The target was an anti-sigma factor antagonist from a Chloroflexota bacterium. Its site, formed by helices and neighboring loops, combined hydrophobic surface with a cluster of basic side chains.

The target's sequence was: MVETTQFDKVDVIKASGRIDSHTAPELKEAFDGLLEKKRYSLVIDMSEIDFLSSSGVWVLLETQKRCRRRKRGDLVIASANDNIQKTLDLAGLMHFMKMYEDVDAAVGSF

The starting binder was a 114-residue nanobody: QVQLVESGGGLVQVGGSLRLSCVVSGSISSNNWMGWYRQAPGKRREMVADIASDGMTVYAGSVKGRFTISRDNAKKTSYLQMNNVKPEDTGVYYCRLLDPHMYWGQGTQVTVSS

The two are predicted to dock like this:
């Protein structure tokens, strides 16, 4: 469901399937683990996510806030499909979060 | 149950000021976001400002420098100070709580007149 890959100073978190109230805690634990290790340059790879609930949105916002504190880093989004982009737009995140076409572009933004 | 009640809307002249308030009732987590959105007739609802429990803020480009969001955690209340209002600021303003469930108020009308 959730996998992490490290590219030097950037970590890519890949999640798959549905991110809802039952599954969002697993995603949060993955992010929290990286933040505890002082890893603040994060990419969420959404290429295999087909649903994102308000619980998932909250996890993204809280993680990004913790990454950006004192300008330490950021959480950016890679490979969100049209339906997920629609969800992010409706949640008001399209202007707040940086989105990239693929993981390589997102990693390169750091 | 969590409920959001907006107040402070009304008629305001171009260049004037107005302050909106949103009071949250019910049990909420200590880590949340309180935001303000607006919707003009015939347009999509858009984000105006958002504020985290620790005070981090985000603003839409169209209101930056004119509007200020703030919050009182003890009162579970967010405020939107609207200064130097313009006709395009007219619309229904909704408060939103994200905790991690998403809750919306019923909205308060702001009308900017010349």
């Amino acid at each position: 469901m959730v996998e992490t890959t490290q590219f030097d100073k950037v970590d890519v978190i890949k999640a798959s399937g549905r991110i809802d109230s039952h599954t969002a805690p697993e995603l949060k634990e993955a992010f929290d683990g990286l933040l505890e290790k002082k890893r603040y340059s994060l990419v969420i790879d959404m290429s295999e996510i087909d649903f994102l609930s308000s619980s998932g949105v909250w996890v993204l916002l809280e993680t990004q806030k913790r990454c950006r504190r004192r300008k330490r880093g950021d959480l950016v989004i890679a490979s969100a499909n049209d339906n997920i982009q629609k969800t992010l737009d409706l949640a008001g995140l399209m202007h707040f979060m940086k989105m990239y076409e693929d993981v390589d572009a997102a990693v390169g933004s750091f | 149950q969590v409920q959001l009640v907006e107040s402070g809307g009304g008629l305001v002249q171009v260049g004037g000021s107005l302050r909106l308030s949103c009071v949250v009732s019910g049990s909420i987590s200590s880590n949340n976001w309180m935001g303000w959105y607006r919707q003009a007739p015939g347009k999509r609802r858009e984000m105006v400002a958002d504020i985290a429990s620790d005070g981090m803020t985000v603003y839409a480009g169209s209101v930056k420098g004119r509007f200020t969001i703030s919050r009182d955690n003890a009162k579970k209340t967010s405020y939107l100070q609207m200064n130097n209002v313009k006709p395009e600021d007219t619309g229904v303003y909704y408060c939103r709580l994200l905790d991690p469930h998403m809750y919306w108020g019923q909205g308060t009308q702001v009308t900017v007149s010349s």

Residues are numbered sequentially along each chain, not by an antibody scheme. All structures and binding outcomes were computed, not measured.

In the starting model, Trp33 of CDR1 lay against target Leu61 and Lys65 and hydrogen-bonded to Glu62, while Asp54 of CDR2 formed salt bridges with target Lys65 and Arg69. CDR3 covered target Ser54, Ser55 and Trp58. Each trial edited the best design so far, called the incumbent.

The first trial put tyrosine in place of Met56 (CDR2) and threonine in place of Asp99 (CDR3), and the predicted interaction strengthened. Tyr56 rested on target Lys65 as methionine had, Thr99 only grazed the target, and the backbone of binder Pro100 gained hydrogen bonding to target Ser55. Neither edit could be credited alone, and both were kept.

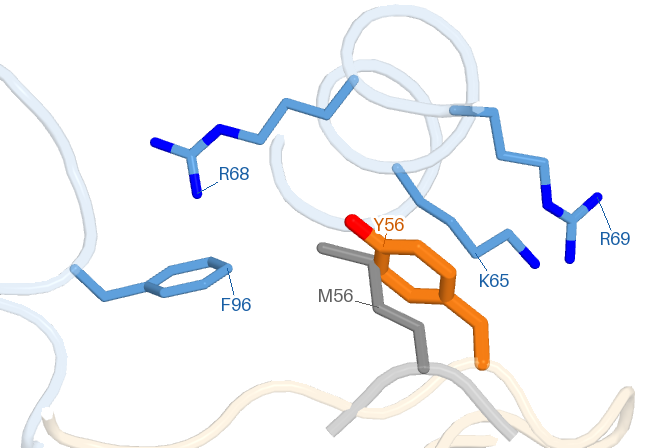
Tyrosine (orange) in place of Met56 (gray), with target Lys65, Arg68, Arg69 and Phe96 in blue. Each close-up shows one of several predicted models, with close polar atoms joined by dashes; the text follows the consensus of the predictions, so the two can differ.

For the binder carrying glycine in place of Ser29 and serine in place of Asn31, both in CDR1, modelled association was favored over the incumbent. Position 29 made no lasting contact in either form. Position 31 exchanged packing on target Trp58 for a backbone hydrogen bond, and binder Pro100 settled against that tryptophan. Smaller residues may have eased the loop's fit, and both were carried forward.

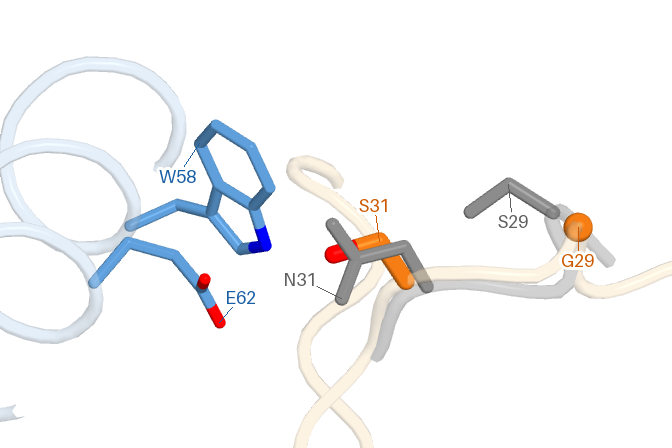
Serine in place of Asn31 and glycine in place of Ser29, with target Trp58 and Glu62.

With glutamate in place of Asp50 and aspartate in place of Tyr56, both in CDR2, predicted binding deteriorated sharply. Asp56 formed a salt bridge with target Lys65 where the ring had packed, and position 50 remained marginal. The new charge pair evidently did not offset the cost of the combined edits.

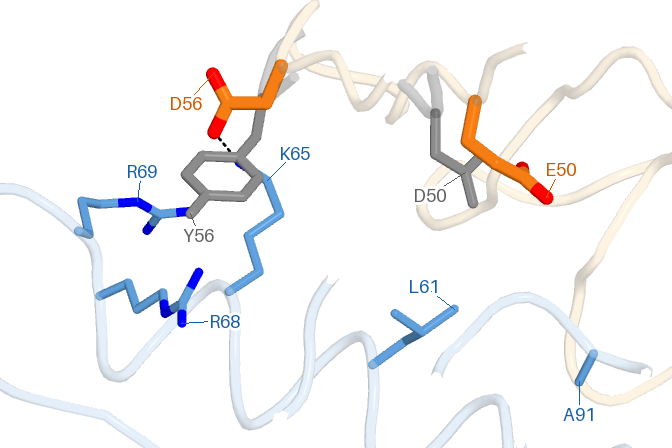
Aspartate in place of Tyr56 and glutamate in place of Asp50, with target Leu61, Lys65 and Ala91.

Carrying asparagine in place of Asp54, the modelled complex appeared far less stable than the incumbent and had no reliable geometry. Asparagine keeps aspartate's size but lacks its charge, which suggests that the salt bridges to target Lys65 and Arg69 had anchored CDR2.

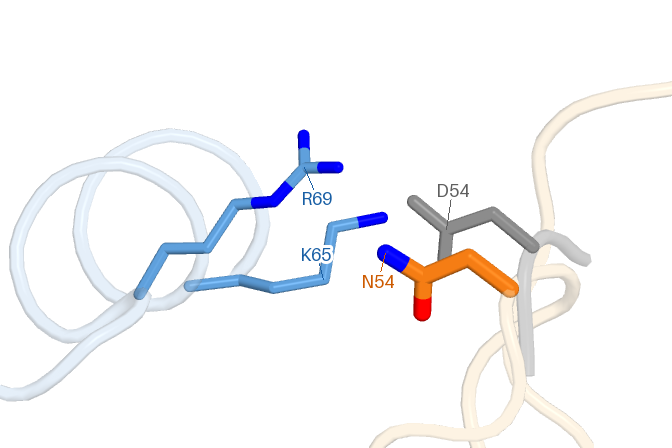
Asparagine in place of Asp54, with target Lys65 and Arg69.

With methionine in place of Trp33 and aspartate in place of Tyr56, predicted affinity fell steeply, and the binder could not be placed with confidence. Methionine cannot reproduce the indole's broad face or its hydrogen bond to target Glu62, although losing the tyrosine may also have mattered.

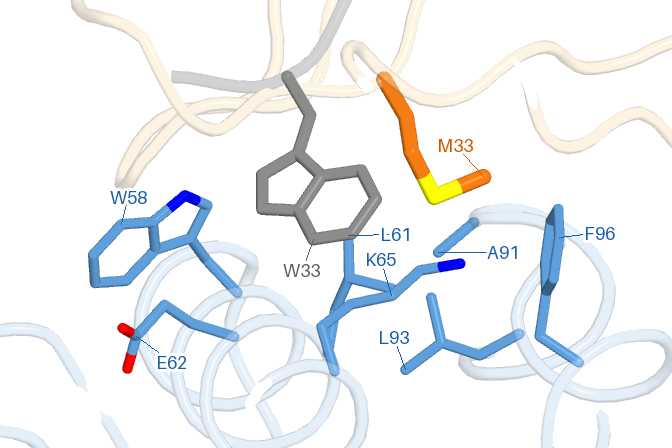
Methionine in place of Trp33, with target Trp58, Leu61, Glu62 and Lys65.

Phenylalanine in place of Ser31, together with histidine in place of Trp33, was expected to lower affinity greatly. No dependable structure emerged. A bulky residue might have crowded target Trp58, or the smaller histidine might have covered target Leu61 and Lys65 poorly.

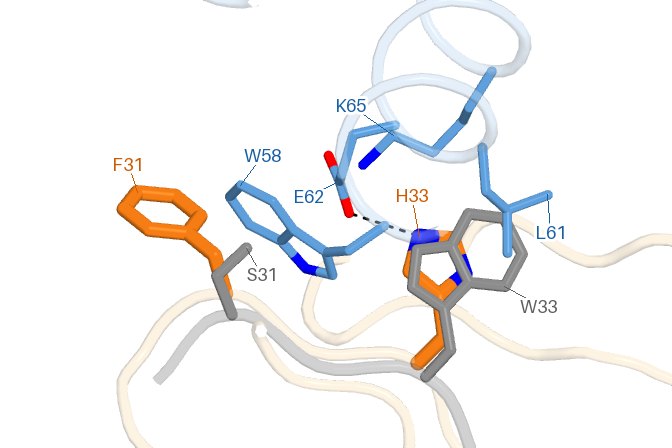
Histidine in place of Trp33 and phenylalanine in place of Ser31, with target Trp58, Leu61, Glu62 and Lys65.

Phenylalanine in place of Val58, in CDR2, strengthened the predicted interaction. Valine had reached only target Phe96, whereas the ring also met Leu61, Gln64 and Lys65, apparently filling vacant space. In the binder framework, Met47 gained a backbone hydrogen bond with target Gly92, and Tyr37 traded its hydrogen bond to target Ala91 for packing on Leu93. This design became the incumbent.

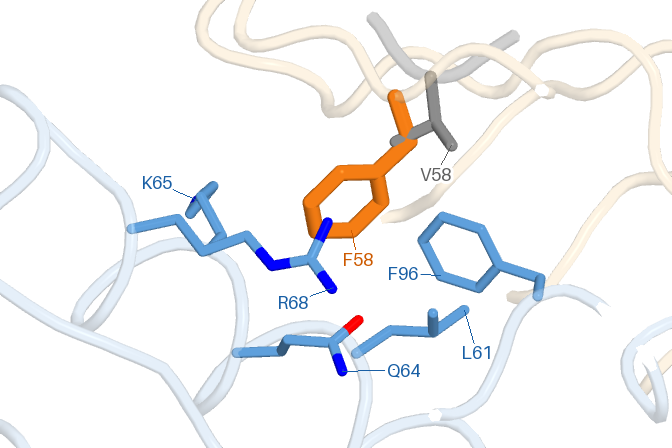
Phenylalanine in place of Val58, with target Leu61, Gln64, Lys65, Arg68 and Phe96.

For the binder carrying phenylalanine in place of Leu98, in CDR3, computed association was strongly disfavored. The ring kept leucine's contacts with target Ser54, Val57 and Trp58 and added Leu61, but binder Trp33, Met47 and Asp54 each lost some packing. Extra bulk here may have wedged the surfaces apart.

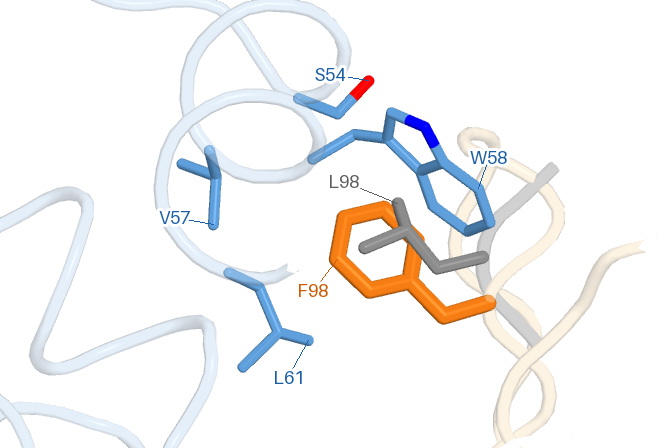
Phenylalanine in place of Leu98, with target Ser54, Val57, Trp58 and Leu61.

The next trial put phenylalanine in place of Tyr56 and aspartate in place of Arg96 (CDR3); predicted binding deteriorated severely, leaving the arrangement uncertain. Tyr56 had lain against target Lys65 and Arg69, while Arg96 had only brushed target Leu61. The missing hydroxyl, the reversed charge or both could have been responsible.

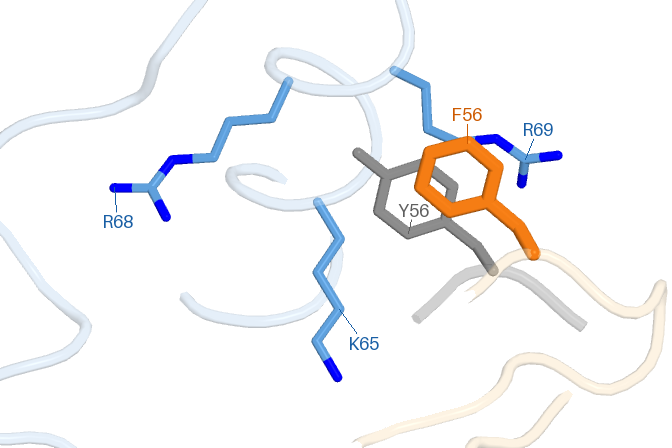
Phenylalanine in place of Tyr56, with target Lys65, Arg68 and Arg69.

Carrying glutamate in place of Asp50 as its only edit, the modelled complex appeared less stable than the incumbent. The residue's faint contact moved from target Leu61 to Leu93, and binder Phe58 lost its packing on target Leu61. The longer acid perhaps disturbed this hydrophobic neighborhood.

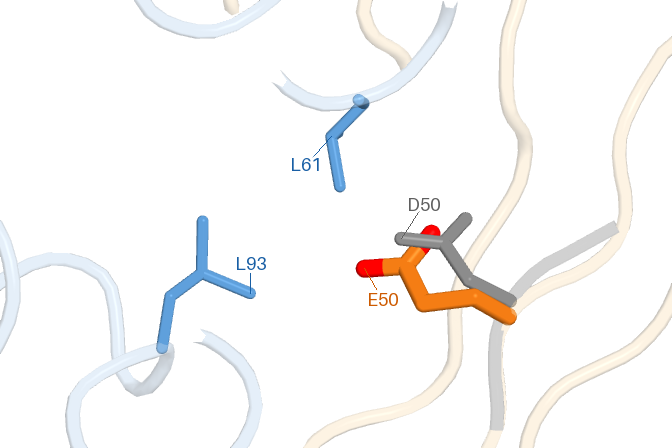
Glutamate in place of Asp50, with target Leu61 and Leu93.

With serine in place of Tyr56 and phenylalanine in place of Arg96, predicted affinity fell sharply, and no trustworthy placement was found. Serine offered no ring to lie along target Lys65 and Arg69, but because binder Arg96 again changed too, the two effects could not be separated.

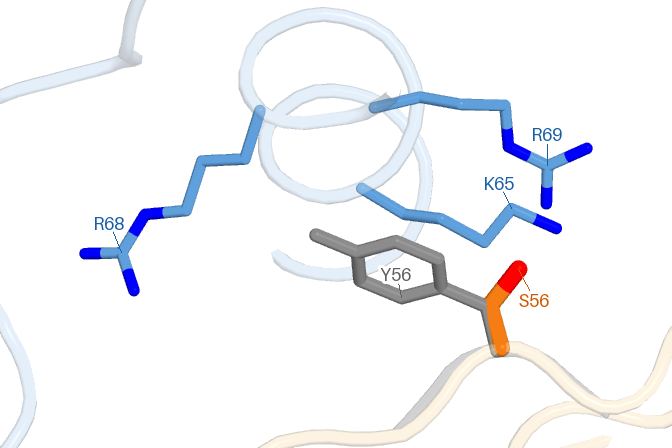
Serine in place of Tyr56, overlaid on the earlier design's pose, with target Lys65, Arg68 and Arg69.

Aspartate in place of Ser31 was expected to lower affinity. In this incumbent, serine only skimmed target Trp58 and Glu62. Aspartate made a backbone hydrogen bond to that tryptophan, but binder Trp104 lost its packing on target Ala91. Repulsion from target Glu62 was a plausible cause.

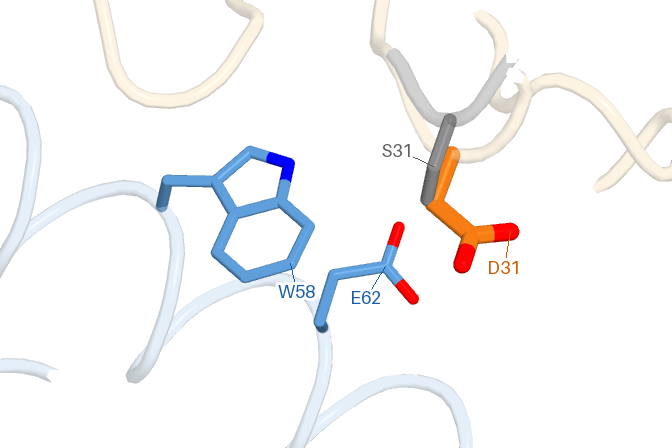
Aspartate in place of Ser31, with target Trp58 and Glu62.

Isoleucine in place of Pro100, in CDR3, strengthened the computed interaction. Proline had packed against target Ser55 and Trp58 and hydrogen-bonded through its backbone to Ser54. Isoleucine instead paired backbone to backbone with target Ser55, possibly helped by the amide hydrogen that proline lacks. Binder Phe58 also reached target Arg68, and the edit was retained.

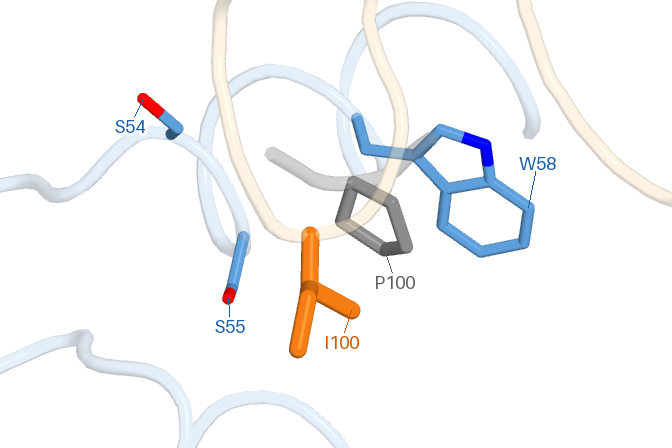
Isoleucine in place of Pro100, with target Ser54, Ser55 and Trp58.

For the binder carrying glycine in place of Phe58 and leucine in place of Ile100, predicted association was heavily disfavored, with no well-defined complex. Removing the ring that had covered target Gln64, Lys65, Arg68 and Phe96 seemed the likelier cause, although neither edit was tested alone.

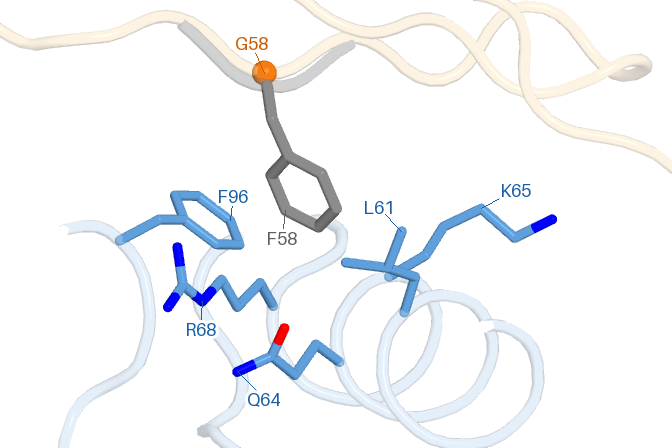
Glycine in place of Phe58, overlaid on the earlier design's pose, with target Gln64, Lys65, Arg68 and Phe96.

Another trial put tyrosine in place of Phe58 and valine in place of Met102 (CDR3); modelled binding deteriorated greatly. Tyr58 hydrogen-bonded to target Gln64 and lay on Leu61 and Phe96, but no longer on Lys65 or Arg68. Val102 lost methionine's contact with target Ala91, and the binder framework lost contacts with target Gly92 and Leu93. Either the added hydroxyl or the shorter side chain might have shifted the binder.

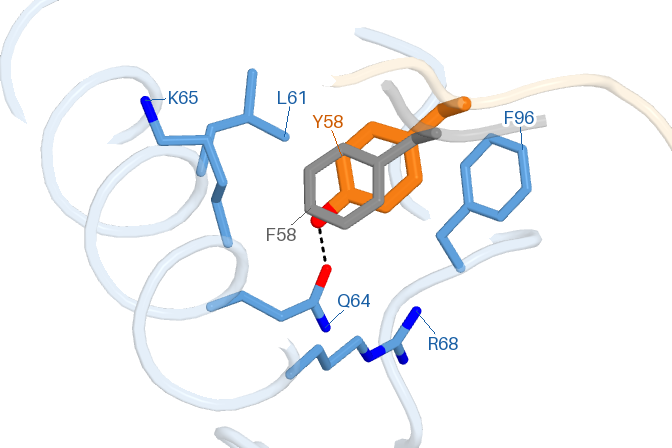
Tyrosine in place of Phe58, with target Leu61, Gln64, Lys65, Arg68 and Phe96.

Carrying aspartate in place of Thr99 and tyrosine in place of His101, the modelled complex appeared about as stable as the incumbent. Both CDR3 positions only grazed the target around Ser54, before and after, which probably explained their tolerance. The edits were not adopted.

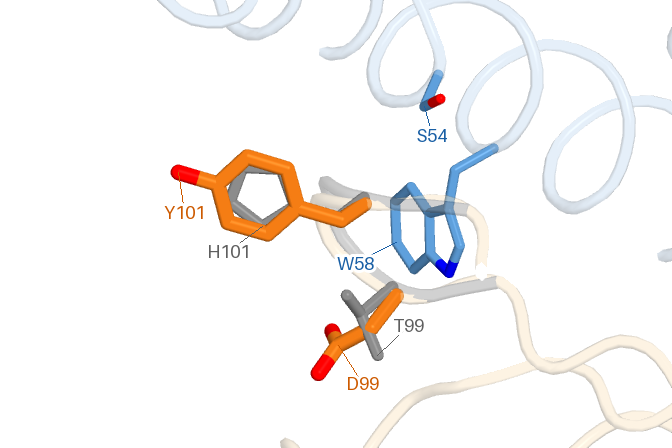
Aspartate in place of Thr99 and tyrosine in place of His101, with target Ser54 and Trp58.

With isoleucine in place of Phe58 and serine in place of Leu98, predicted affinity fell far below the incumbent's, and the binder's position was unresolved. Both edits shrank hydrophobic side chains, presumably weakening the packing around target Phe96 and target Trp58 at once.

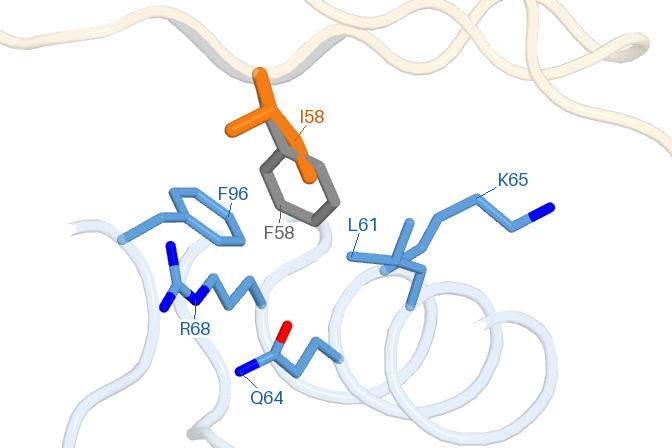
Isoleucine in place of Phe58, overlaid on the earlier design's pose, with target Gln64, Lys65, Arg68 and Phe96.

The best design overall carried Gly29, Ser31, Tyr56, Phe58, Thr99 and Ile100. It was predicted to bind far better than the starting nanobody, through a confidently modelled interface.

Its sequence was: QVQLVESGGGLVQVGGSLRLSCVVSGSIGSSNWMGWYRQAPGKRREMVADIASDGYTFYAGSVKGRFTISRDNAKKTSYLQMNNVKPEDTGVYYCRLLTIHMYWGQGTQVTVSS

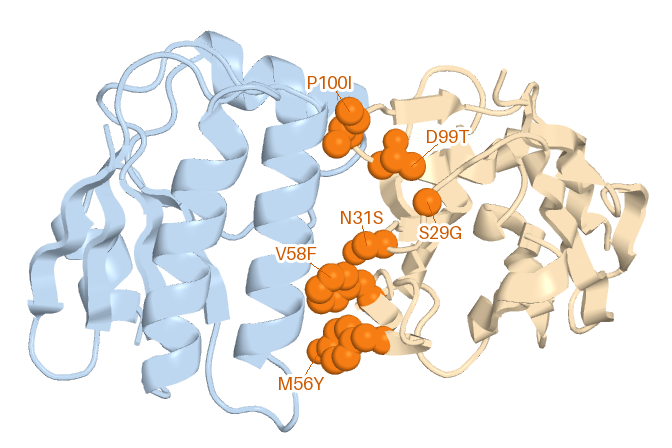
The whole final complex, with the target pale blue, the binder pale orange and side chains that differ from the start as orange spheres.

The predictions favored a binder that met target Lys65 and Arg69 with an acid at position 54 and surrounded that lysine with aromatic rings at positions 33, 56 and 58. Single edits supported the binder's Asp54 and Phe58, whereas the evidence for Trp33 and Tyr56 came only from paired edits. In CDR3, they favored leucine's moderate bulk at 98 and isoleucine over proline at 100, where the backbone paired with target Ser55. Binder Tyr37, Met47, Met102 and Trp104 covered target Ala91 to Leu93, and binder Arg44 formed a salt bridge with target Asp89, though none of these was tested alone.

The changes to avoid in the binder were neutralizing position 54, enlarging 98, lengthening the acid at 50 and putting an acid in place of the small, neutral residue at 31. Every pair that replaced Trp33, Tyr56, Phe58 or Arg96 also fared poorly. An added salt bridge or hydrogen bond did not ensure better predicted binding, particularly when existing packing was lost.